# Fitting a nanobody to thymidylate synthase

A tryptophan, with its broad two-ring side chain, sits among charged residues on a helical patch of bacterial thymidylate synthase. That patch is our target, and the binder is a nanobody. None of these designs has been made or tested, so every structure and outcome is computed.

The target sequence: MQITHLLEYTSRTQLRQWLAENHQTAKECWVTVNRSKQPRTDCIPYVEAVEEALCFGWIDSTVKRLPDGRCAQRLSPRRKSSHWTDLNLQRCRSLAERGLMTEAGWQAMPE

The starting nanobody: EVQLQASGGGLVQAGGSLRLSCAASGSFSYLYAMAWYRQSPGKERELVAKSYRRFTDYADSVKGRFTISNDAAKNTVDLQMNSLKPEDTAVYYCNAQDSTFTPDEYETYEVWGQGTQVTVSS

Folding the sequences together gives this model.
Amino acid sequence: MQITHLLEYTSRTQLRQWLAENHQTAKECWVTVNRSKQPRTDCIPYVEAVEEALCFGWIDSTVKRLPDGRCAQRLSPRRKSSHWTDLNLQRCRSLAERGLMTEAGWQAMPE
Amino acid sequence: EVQLQASGGGLVQAGGSLRLSCAASGSFSYLYAMAWYRQSPGKERELVAKSYRRFTDYADSVKGRFTISNDAAKNTVDLQMNSLKPEDTAVYYCNAQDSTFTPDEYETYEVWGQGTQVTVSS
Repeated sequence: MQITHLLEYTSRTQLRQWLAENHQTAKECWVTVNRSKQPRTDCIPYVEAVEEALCFGWIDSTVKRLPDGRCAQRLSPRRKSSHWTDLNLQRCRSLAERGLMTEAGWQAMPE
Repeated sequence: EVQLQASGGGLVQAGGSLRLSCAASGSFSYLYAMAWYRQSPGKERELVAKSYRRFTDYADSVKGRFTISNDAAKNTVDLQMNSLKPEDTAVYYCNAQDSTFTPDEYETYEVWGQGTQVTVSS
């Protein structure tokens, strides 16, 4: 799978803005994330990228390691029939309580 | 500016029911939560029920008796209060939380309605 649109963001706010503008028309994005326990300032913490994706009815999938220690995380629209993990359901509840969920995120959630 | 209008309070005998209603109007970006609080004389204001669209939270003392429901299209939240007890006597306040997301910052703020008296007699 080729990386087609690598978003080299350093904050979740940048990713949120991209998703707000593109979540209805784009088929995917790749965003640089930190999946390690050591803090980094040159990319977004992985959990924060997943949270923003869930807010817009998107989900994480394939990941590729970059030579500099960051990861390229693929995000794409969630399918209606996709499997929901307990972890992602809990994330959505937390996001709702924090006021971060959008209508797109709500529409993607199971009944 | 968000404005909250509450209605439906009154006097009822123990075991009875009341329905409170709260409507939000004015200028807001996204009301992500609406809630009912209550305050008895000499006590602190406490959460009764809160709705985050599909998720709800209830105080332990009202579970099974009270039901919060919202209509996001109308920006209203209702509290159906059944099996009322004298200890439910309080001023009930509607609350809403609005959020605004900008490229630089995420902001939330809270708005309160005027109270409505609920009195449950023995």

Numbering runs sequentially along each chain, without an antibody scheme. The nanobody's binding loops are CDR1 (including positions 30 and 32), CDR2 (52 to 57) and CDR3 (including 99 to 109). Below, replaced residues always belong to the binder, and the residues they touch belong to the target.

## 1. Phe55Leu and Phe101His

Phe55 rests against Arg93, Ala96 and Trp106, and Phe101 against Thr13 and Arg16. Does replacing them hurt binding?

Yes, predicted binding suffers badly, and no reliable bound arrangement emerges. Leucine lacks a flat ring and histidine is more polar, so either could weaken the packing.

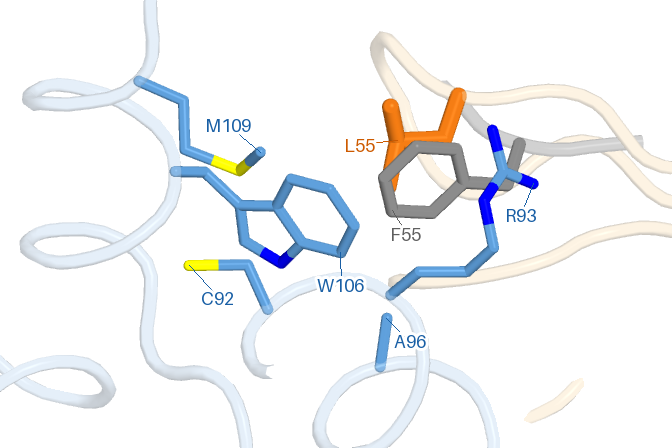
Phe55Leu beside Arg93, Ala96 and Trp106, with the old side chain gray, the new one orange and target residues blue. In every panel, a dashed line is a polar contact in that particular model; the text counts only contacts that most of the models share.

## 2. Phe55Tyr, Asp104Gly and Thr108Gln

Phe55 lies against Trp106, Asp104 has no steady partner, and Thr108 grazes Arg98. How would you characterise the impact on the bound state?

It is strongly destabilised in the prediction. The binder's placement becomes uncertain, and the contacts do not explain why.

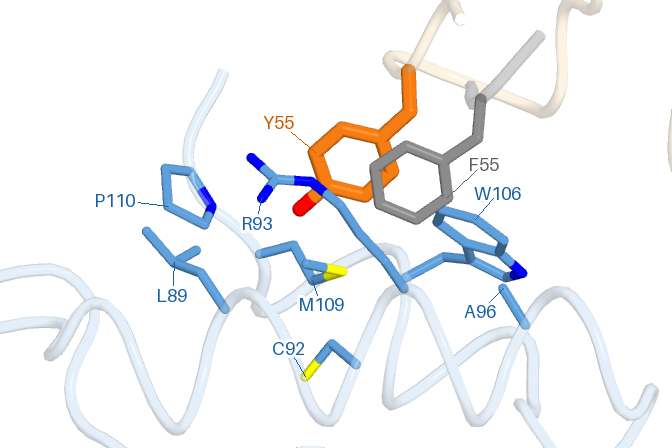
Phe55Tyr near the target's Arg93, Ala96 and Trp106.

## 3. Arg53Ala, Phe55Tyr, Phe101Tyr and Tyr106Arg

Arg53 forms a salt bridge with Glu103, Phe55 touches Trp106, and Phe101 touches Arg16. The binder's Tyr106 hydrogen-bonds to the backbone of Arg98 and Gly99. True or false: these replacements make a weaker binder.

True, it is predicted to be far weaker, with no clear pose. Alanine cannot keep the salt bridge, which may contribute.

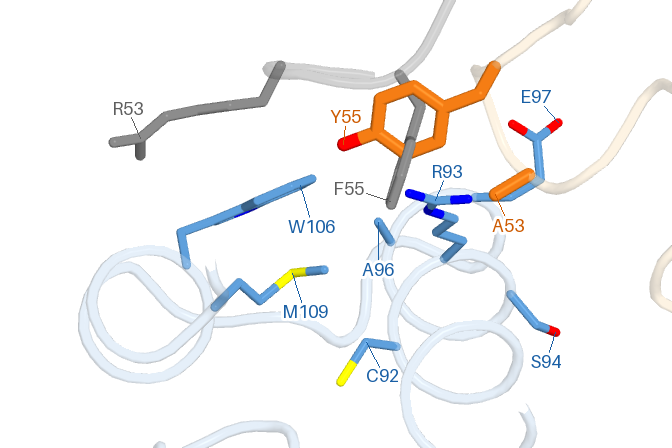
Phe55Tyr and Arg53Ala near the target's Arg93, Ala96 and Trp106.

## 4. Tyr30Asn and Phe55Tyr

Tyr30 hydrogen-bonds to Trp106, which Phe55 touches along with Arg93 and Ala96. If we swap in this variant, does the binder hold on any differently?

Yes, it is predicted to hold on better, and becomes the best design so far. Tyr55 keeps the old ring's partners, while Asn30 hydrogen-bonds to the backbone of Gly99. The binder's Ser99 also gains a bond to that backbone as its Tyr106 loses one. A shorter side chain at 30 may let the loops settle differently, though neither replacement is tested alone.

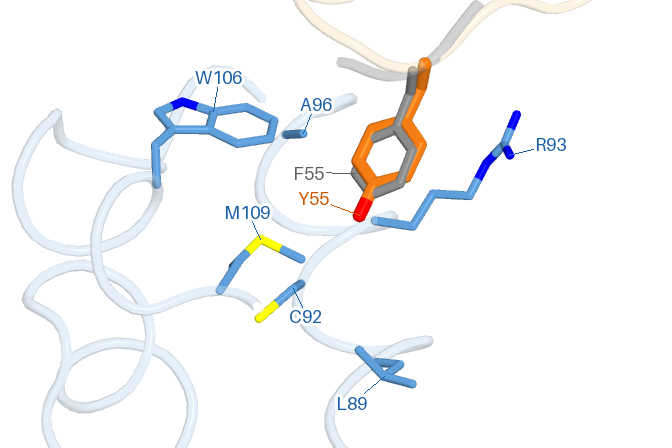
Phe55Tyr with the target's Leu89, Arg93, Ala96 and Trp106.

## 5. Asn30Asp, Tyr32Trp, Tyr52His and Phe101Ile

Asn30 bonds to Gly99, and Tyr32 covers Arg98 and Gly99. Tyr52 meets Ala96 and Glu97, while Phe101 now meets Arg16 and Leu100. Do these replacements hurt binding?

Yes, computed binding drops sharply, leaving no trustworthy pose. One possible cause is that aspartate's side chain, unlike asparagine's, cannot donate a hydrogen bond to a backbone carbonyl.

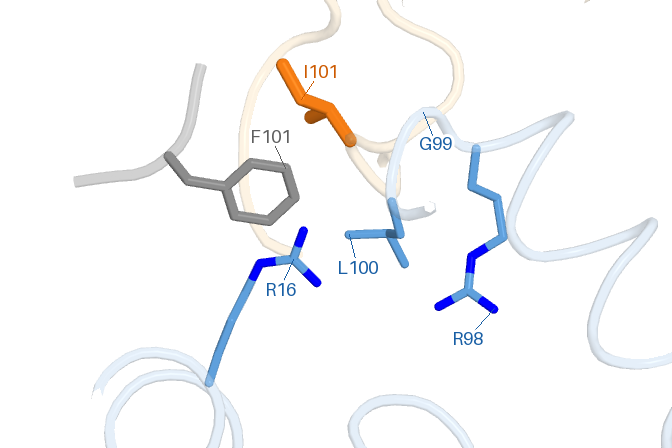
Phe101Ile, laid onto the earlier design's pose, near the target's Arg16 and Leu100.

## 6. Tyr32Leu, Arg53Glu, Asp57Asn and Asp104Gly

Tyr32 lies over Arg98 and Gly99, and Asp104 brushes Thr13. Salt bridges join Arg53 to Glu103 and Asp57 to Arg93. What happens to the bound state?

It is predicted to be much less stable, and its geometry is unresolved. Charge is a likely factor: Glu53 would face another acid, and neutral Asn57 cannot form a salt bridge.

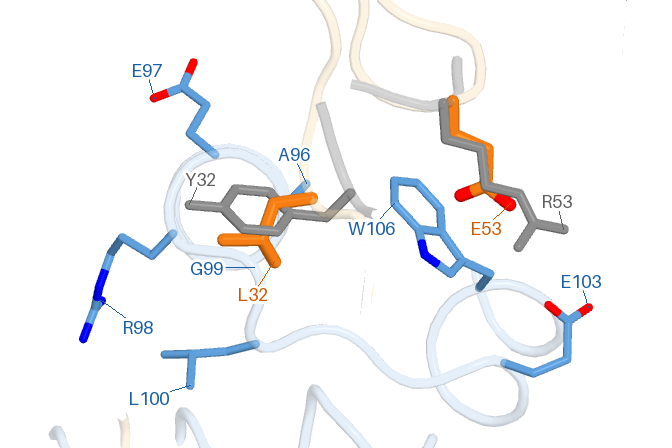
Arg53Glu and Tyr32Leu, laid onto the earlier pose, near the target's Arg98, Gly99 and Glu103.

## 7. Tyr32Asn, Arg54Tyr and Pro103Thr

Tyr32 contacts Arg98 and Gly99, and Pro103 contacts Gln17. Arg54 leans on Trp106 and hydrogen-bonds to the backbone of Pro110. True or false: this variant binds more weakly.

True, and by a wide predicted margin, with no dependable placement. Tyrosine may be too rigid to copy arginine's combination of packing and hydrogen bonding, though the other replacements could matter too.

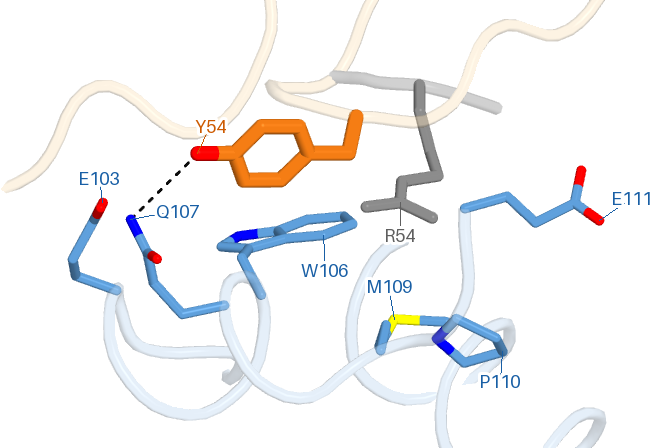
Arg54Tyr near the target's Trp106, Met109 and Pro110.

## 8. Tyr32Val, Tyr52Thr, Arg53Gly and Tyr106Phe

These tyrosines line the target from Ala96 to Leu100, with Tyr106 bonding to the backbone of Arg98. Arg53 pairs with Glu103. With these swapped, does the binder hold on any differently?

Yes, it loses much of its modelled hold and finds no definite position. Removing the rings at 32 and 52 along with the salt bridge probably strips away too much interface.

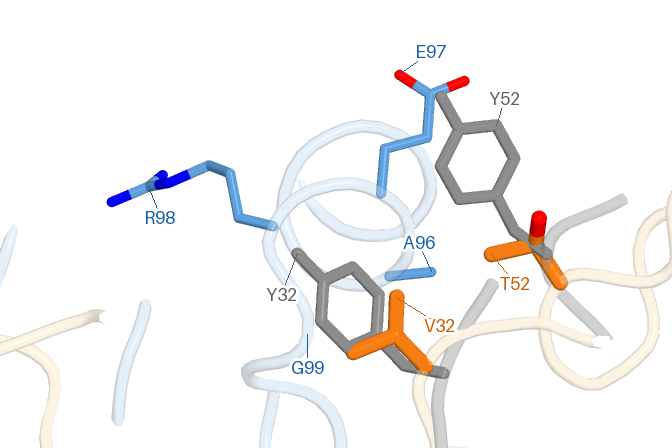
Tyr32Val and Tyr52Thr beside the target's Ala96 to Gly99.

## 9. Arg54Phe, Phe101Glu and Pro103Thr

Arg54 reaches Trp106 and Pro110, Phe101 sits against Arg16 and Leu100, and Pro103 meets Gln17. Does replacing them hurt binding?

Yes, severely, according to the prediction, which offers no firm pose. Phenylalanine cannot supply arginine's hydrogen bond, and glutamate may be a poor neighbour for the target's greasy Leu100.

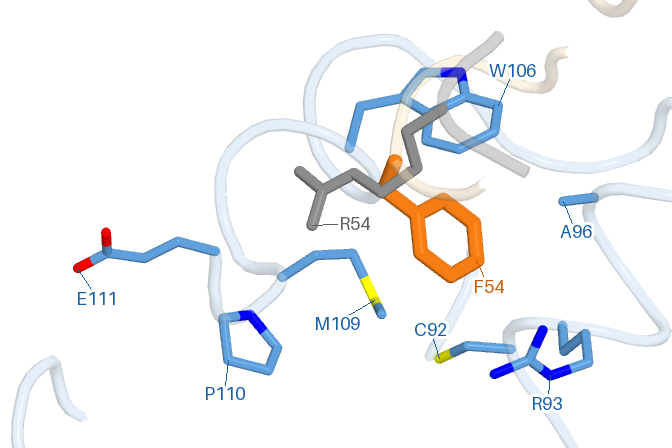
Arg54Phe near the target's Trp106, Met109 and Pro110.

## 10. Tyr52His, Tyr106Leu, Thr108Gln and Tyr109Thr

Tyr52 touches Ala96 and Glu97, while Tyr106 rests on Leu100 and bonds to the backbone of Arg98. Thr108 only skims Arg98, and Tyr109 has no lasting contact. How does the bound state respond?

It is stabilised in the prediction, making this the best design so far. His52 and Leu106 preserve the packing, Gln108 now bonds to the backbone of Arg98, and Thr109 remains without a steady partner. Glutamine's longer reach plausibly takes over the bond that leucine cannot make, although the gain belongs to the whole set.

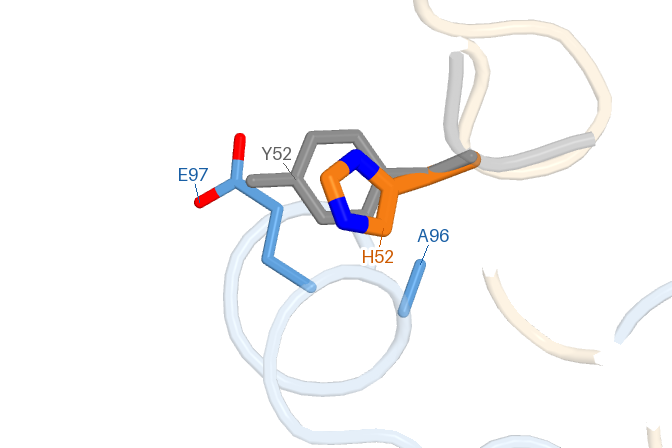
Tyr52His beside the target's Ala96 and Glu97.

## 11. Pro103Gly, Asp104Gly and Glu107Thr

Pro103 and Asp104 make only glancing contact with Thr13, and Glu107 touches nothing consistently. True or false: these replacements weaken the binder.

False, it is predicted to bind more strongly and becomes the best design so far. The backbone of Gly104 hydrogen-bonds to Gln17, which Gly103 brushes and Phe101 now packs against. Flexible glycines may let CDR3 bend toward this helix, and shedding negative charge could also help.

All the replacements from variant 2 are now present, so their effect appears to depend on the surrounding sequence.

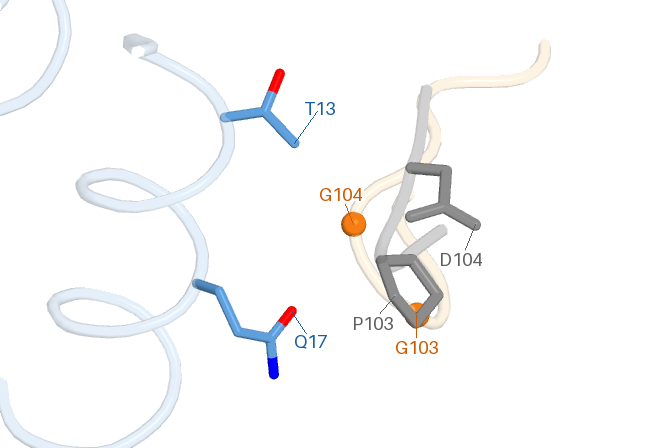
Asp104Gly and Pro103Gly near the target's Thr13 and Gln17.

## 12. Arg54Ser and Tyr55Arg

Arg54 contacts Trp106, Met109 and Pro110, while Tyr55 lies against Arg93, Ala96 and Trp106. If we swap both, does the grip change?

Yes, the predicted grip is far poorer, and the pose is in doubt. Serine is probably too short to reach the target's Pro110, and Arg55 would bring a like charge toward its Arg93.

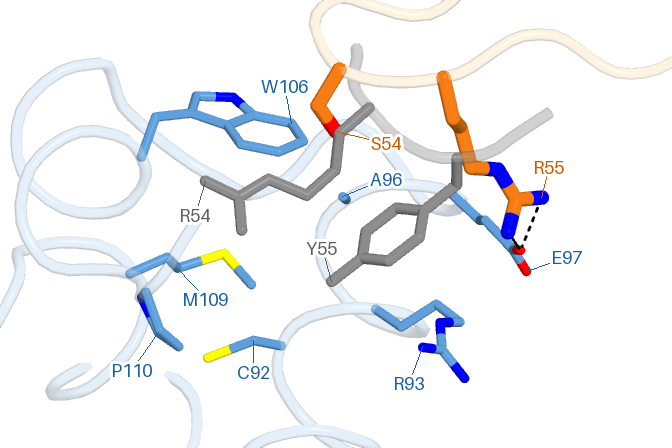
Tyr55Arg and Arg54Ser near the target's Arg93, Trp106 and Pro110.

## 13. Arg53His, Asp57Lys, Gly103Trp and Leu106Arg

Arg53 pairs with Glu103 and Asp57 with Arg93. Gly103 grazes Gln17, and Leu106 rests on Leu100. Do these replacements hurt binding?

Yes, expected binding falls steeply, without a credible docking position. Both salt bridges are probably lost, since histidine is shorter and mostly neutral, and lysine reverses the charge at 57.

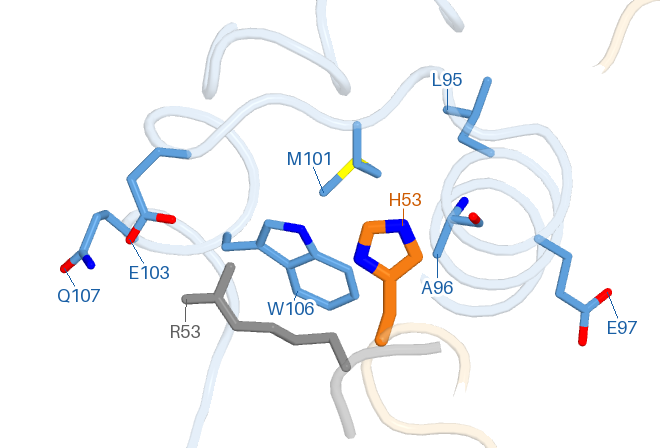
Arg53His, laid onto the earlier pose, near the target's Glu103 and Trp106.

## 14. Tyr32Asn, Phe101Tyr and Gln108Leu

Tyr32 covers Arg98 and Gly99, Phe101 meets Arg16 and Gln17, and Gln108 bonds to the backbone of Arg98. What is the impact on the bound state?

The modelled complex is greatly destabilised, though its contacts remain readable. Asn32 keeps only Gly99, Tyr101 trades Gln17 for Leu100, and Leu108 merely brushes Arg98 and Gly99. Losing both packing and hydrogen bonding at the target's Arg98 is a likely cause.

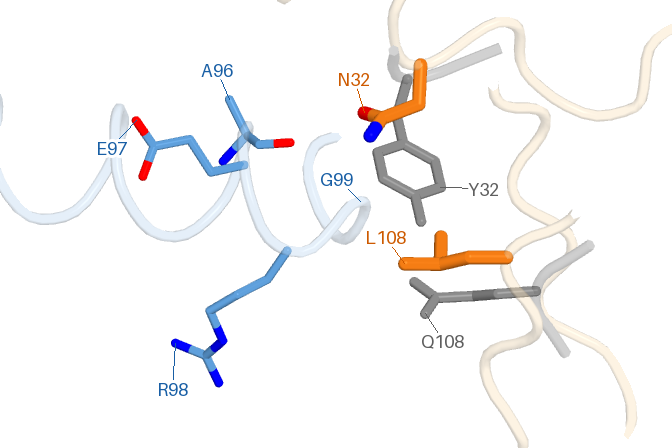
Tyr32Asn and Gln108Leu near the target's Arg98 and Gly99.

## 15. Asp57Glu and Leu106Gly

Asp57 bridges to Arg93 while sitting close to the acidic Glu97, and Leu106 touches Leu100. True or false: this pair makes a weaker binder.

True, it is much weaker in the prediction, with no settled pose. Glycine gives up side-chain packing, and the longer glutamate may fit poorly between the target's opposite charges.

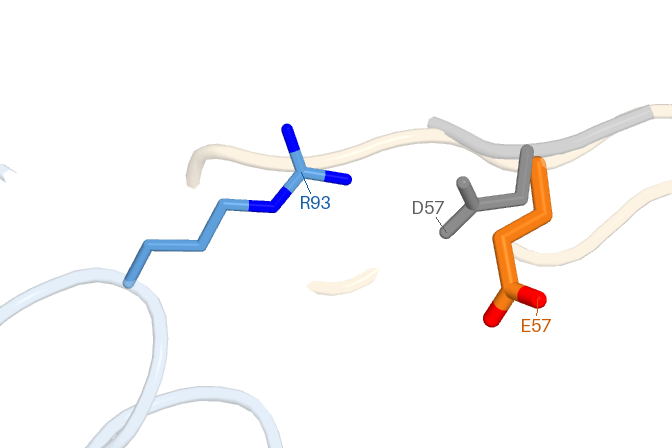
Asp57Glu, laid onto the earlier pose, beside the target's Arg93.

## 16. Arg53Pro and Ser99Gly

Arg53 pairs with Glu103 and leans on Trp106, while the binder's Ser99 bonds to the backbone of the target's Gly99. Does swapping them alter the hold?

Yes, the computed hold loosens drastically, and the placement is unclear. Proline removes the charge and may distort CDR2, while glycine lacks serine's hydroxyl.

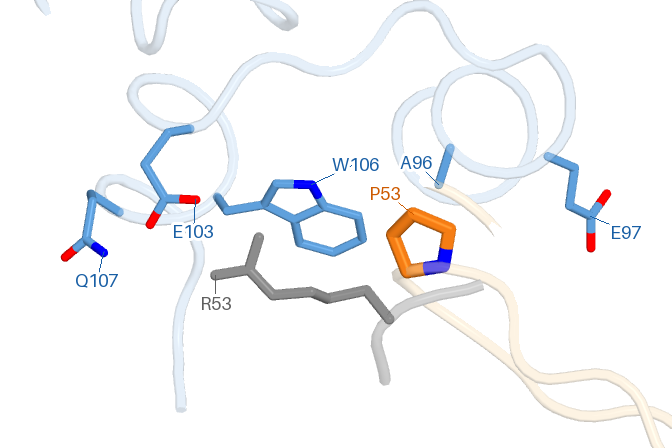
Arg53Pro, laid onto the earlier pose, near the target's Glu103 and Trp106.

## 17. Tyr32Asn, Tyr55His, Phe101Leu and Gly103Arg

Tyr32 sits against Arg98, Tyr55 against Trp106, and Phe101 against Arg16 and Gln17, with Gly103 just reaching Gln17. Does this set hurt binding?

Yes, predicted binding is far worse, and no convincing complex appears. Shrinking these aromatic side chains together probably thins the packing across the site.

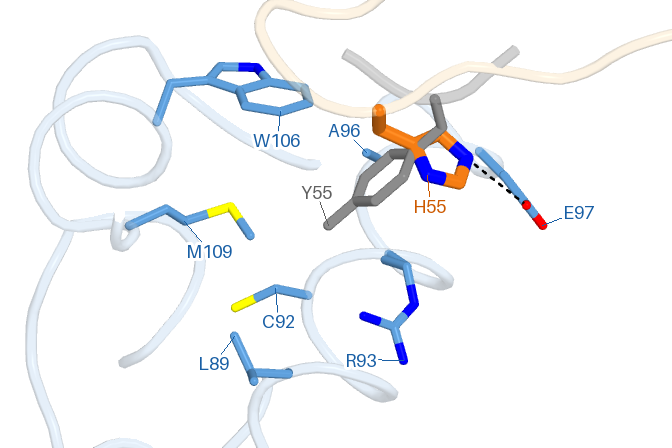
Tyr55His near the target's Arg93, Ala96 and Trp106.

## 18. His52Asp and Arg54Lys

His52 touches Ala96 and Glu97. Arg54 lies along Trp106 and Met109 and bonds to the backbone of Pro110. How does the bound state fare?

It is heavily destabilised in the prediction, and new contacts cannot be assigned. Asp52 may be repelled by Glu97, and lysine keeps arginine's charge but lacks its flat, hydrogen-bonding tip.

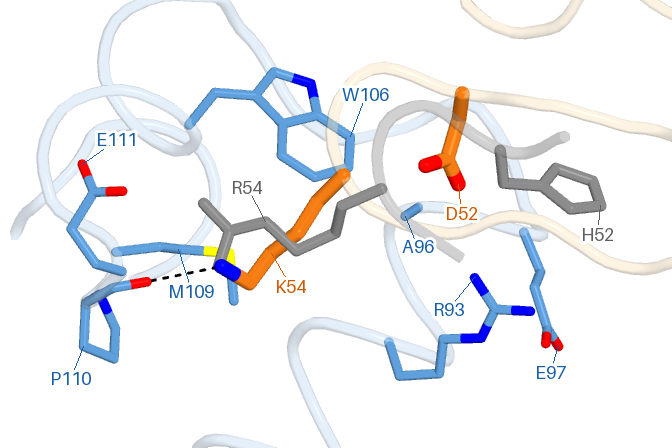
Arg54Lys and His52Asp near the target's Glu97, Trp106 and Pro110.

## What this target wants

Variant 11 is the best design overall, predicted to bind far better than the start. It carries Tyr30Asn, Tyr52His, Phe55Tyr, Pro103Gly, Asp104Gly, Tyr106Leu, Glu107Thr, Thr108Gln and Tyr109Thr.

Its sequence: EVQLQASGGGLVQAGGSLRLSCAASGSFSNLYAMAWYRQSPGKERELVAKSHRRYTDYADSVKGRFTISNDAAKNTVDLQMNSLKPEDTAVYYCNAQDSTFTGGELTQTEVWGQGTQVTVSS

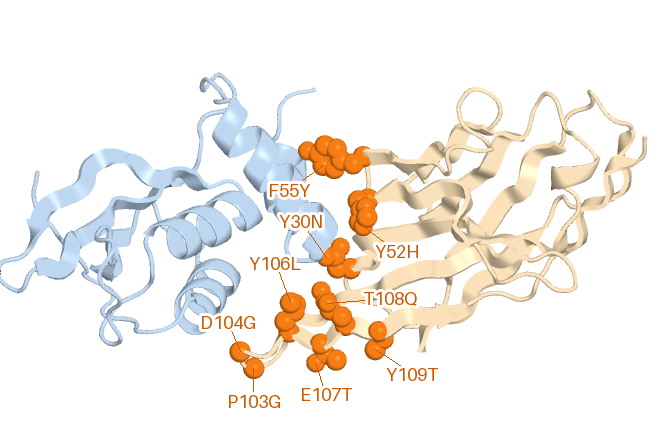
The final complex, with the target pale blue, the binder pale orange and side chains that differ from the start as orange spheres.

Every variant combines replacements, so preferences at single positions are inferences. In CDR2, the predictions favor surrounding the target's Trp106 with arginines at 53 and 54 and a tyrosine or phenylalanine at 55. Matched charges flank that cluster, with Arg53 facing the target's Glu103 and Asp57 its Arg93. A ring at 52, histidine or tyrosine, suits the target's Ala96 and Glu97.

The target's backbone from Arg98 to Met101 appears to suit neutral hydrogen-bonding side chains. In the final model, the binder's Gln108 bonds to Arg98, Ser99 to Gly99, and Asn30 now to Met101. Its Tyr32 and Leu106 supply packing along the same stretch, while Phe101 and a glycine-rich turn at 103 and 104 engage the target's Gln17.

The predictions argue against removing or reversing the CDR2 charges, replacing either arginine, or shrinking the rings at 32, 55 and 101. They favor keeping that core while adjusting the surrounding loops to reach the target's backbone and Gln17.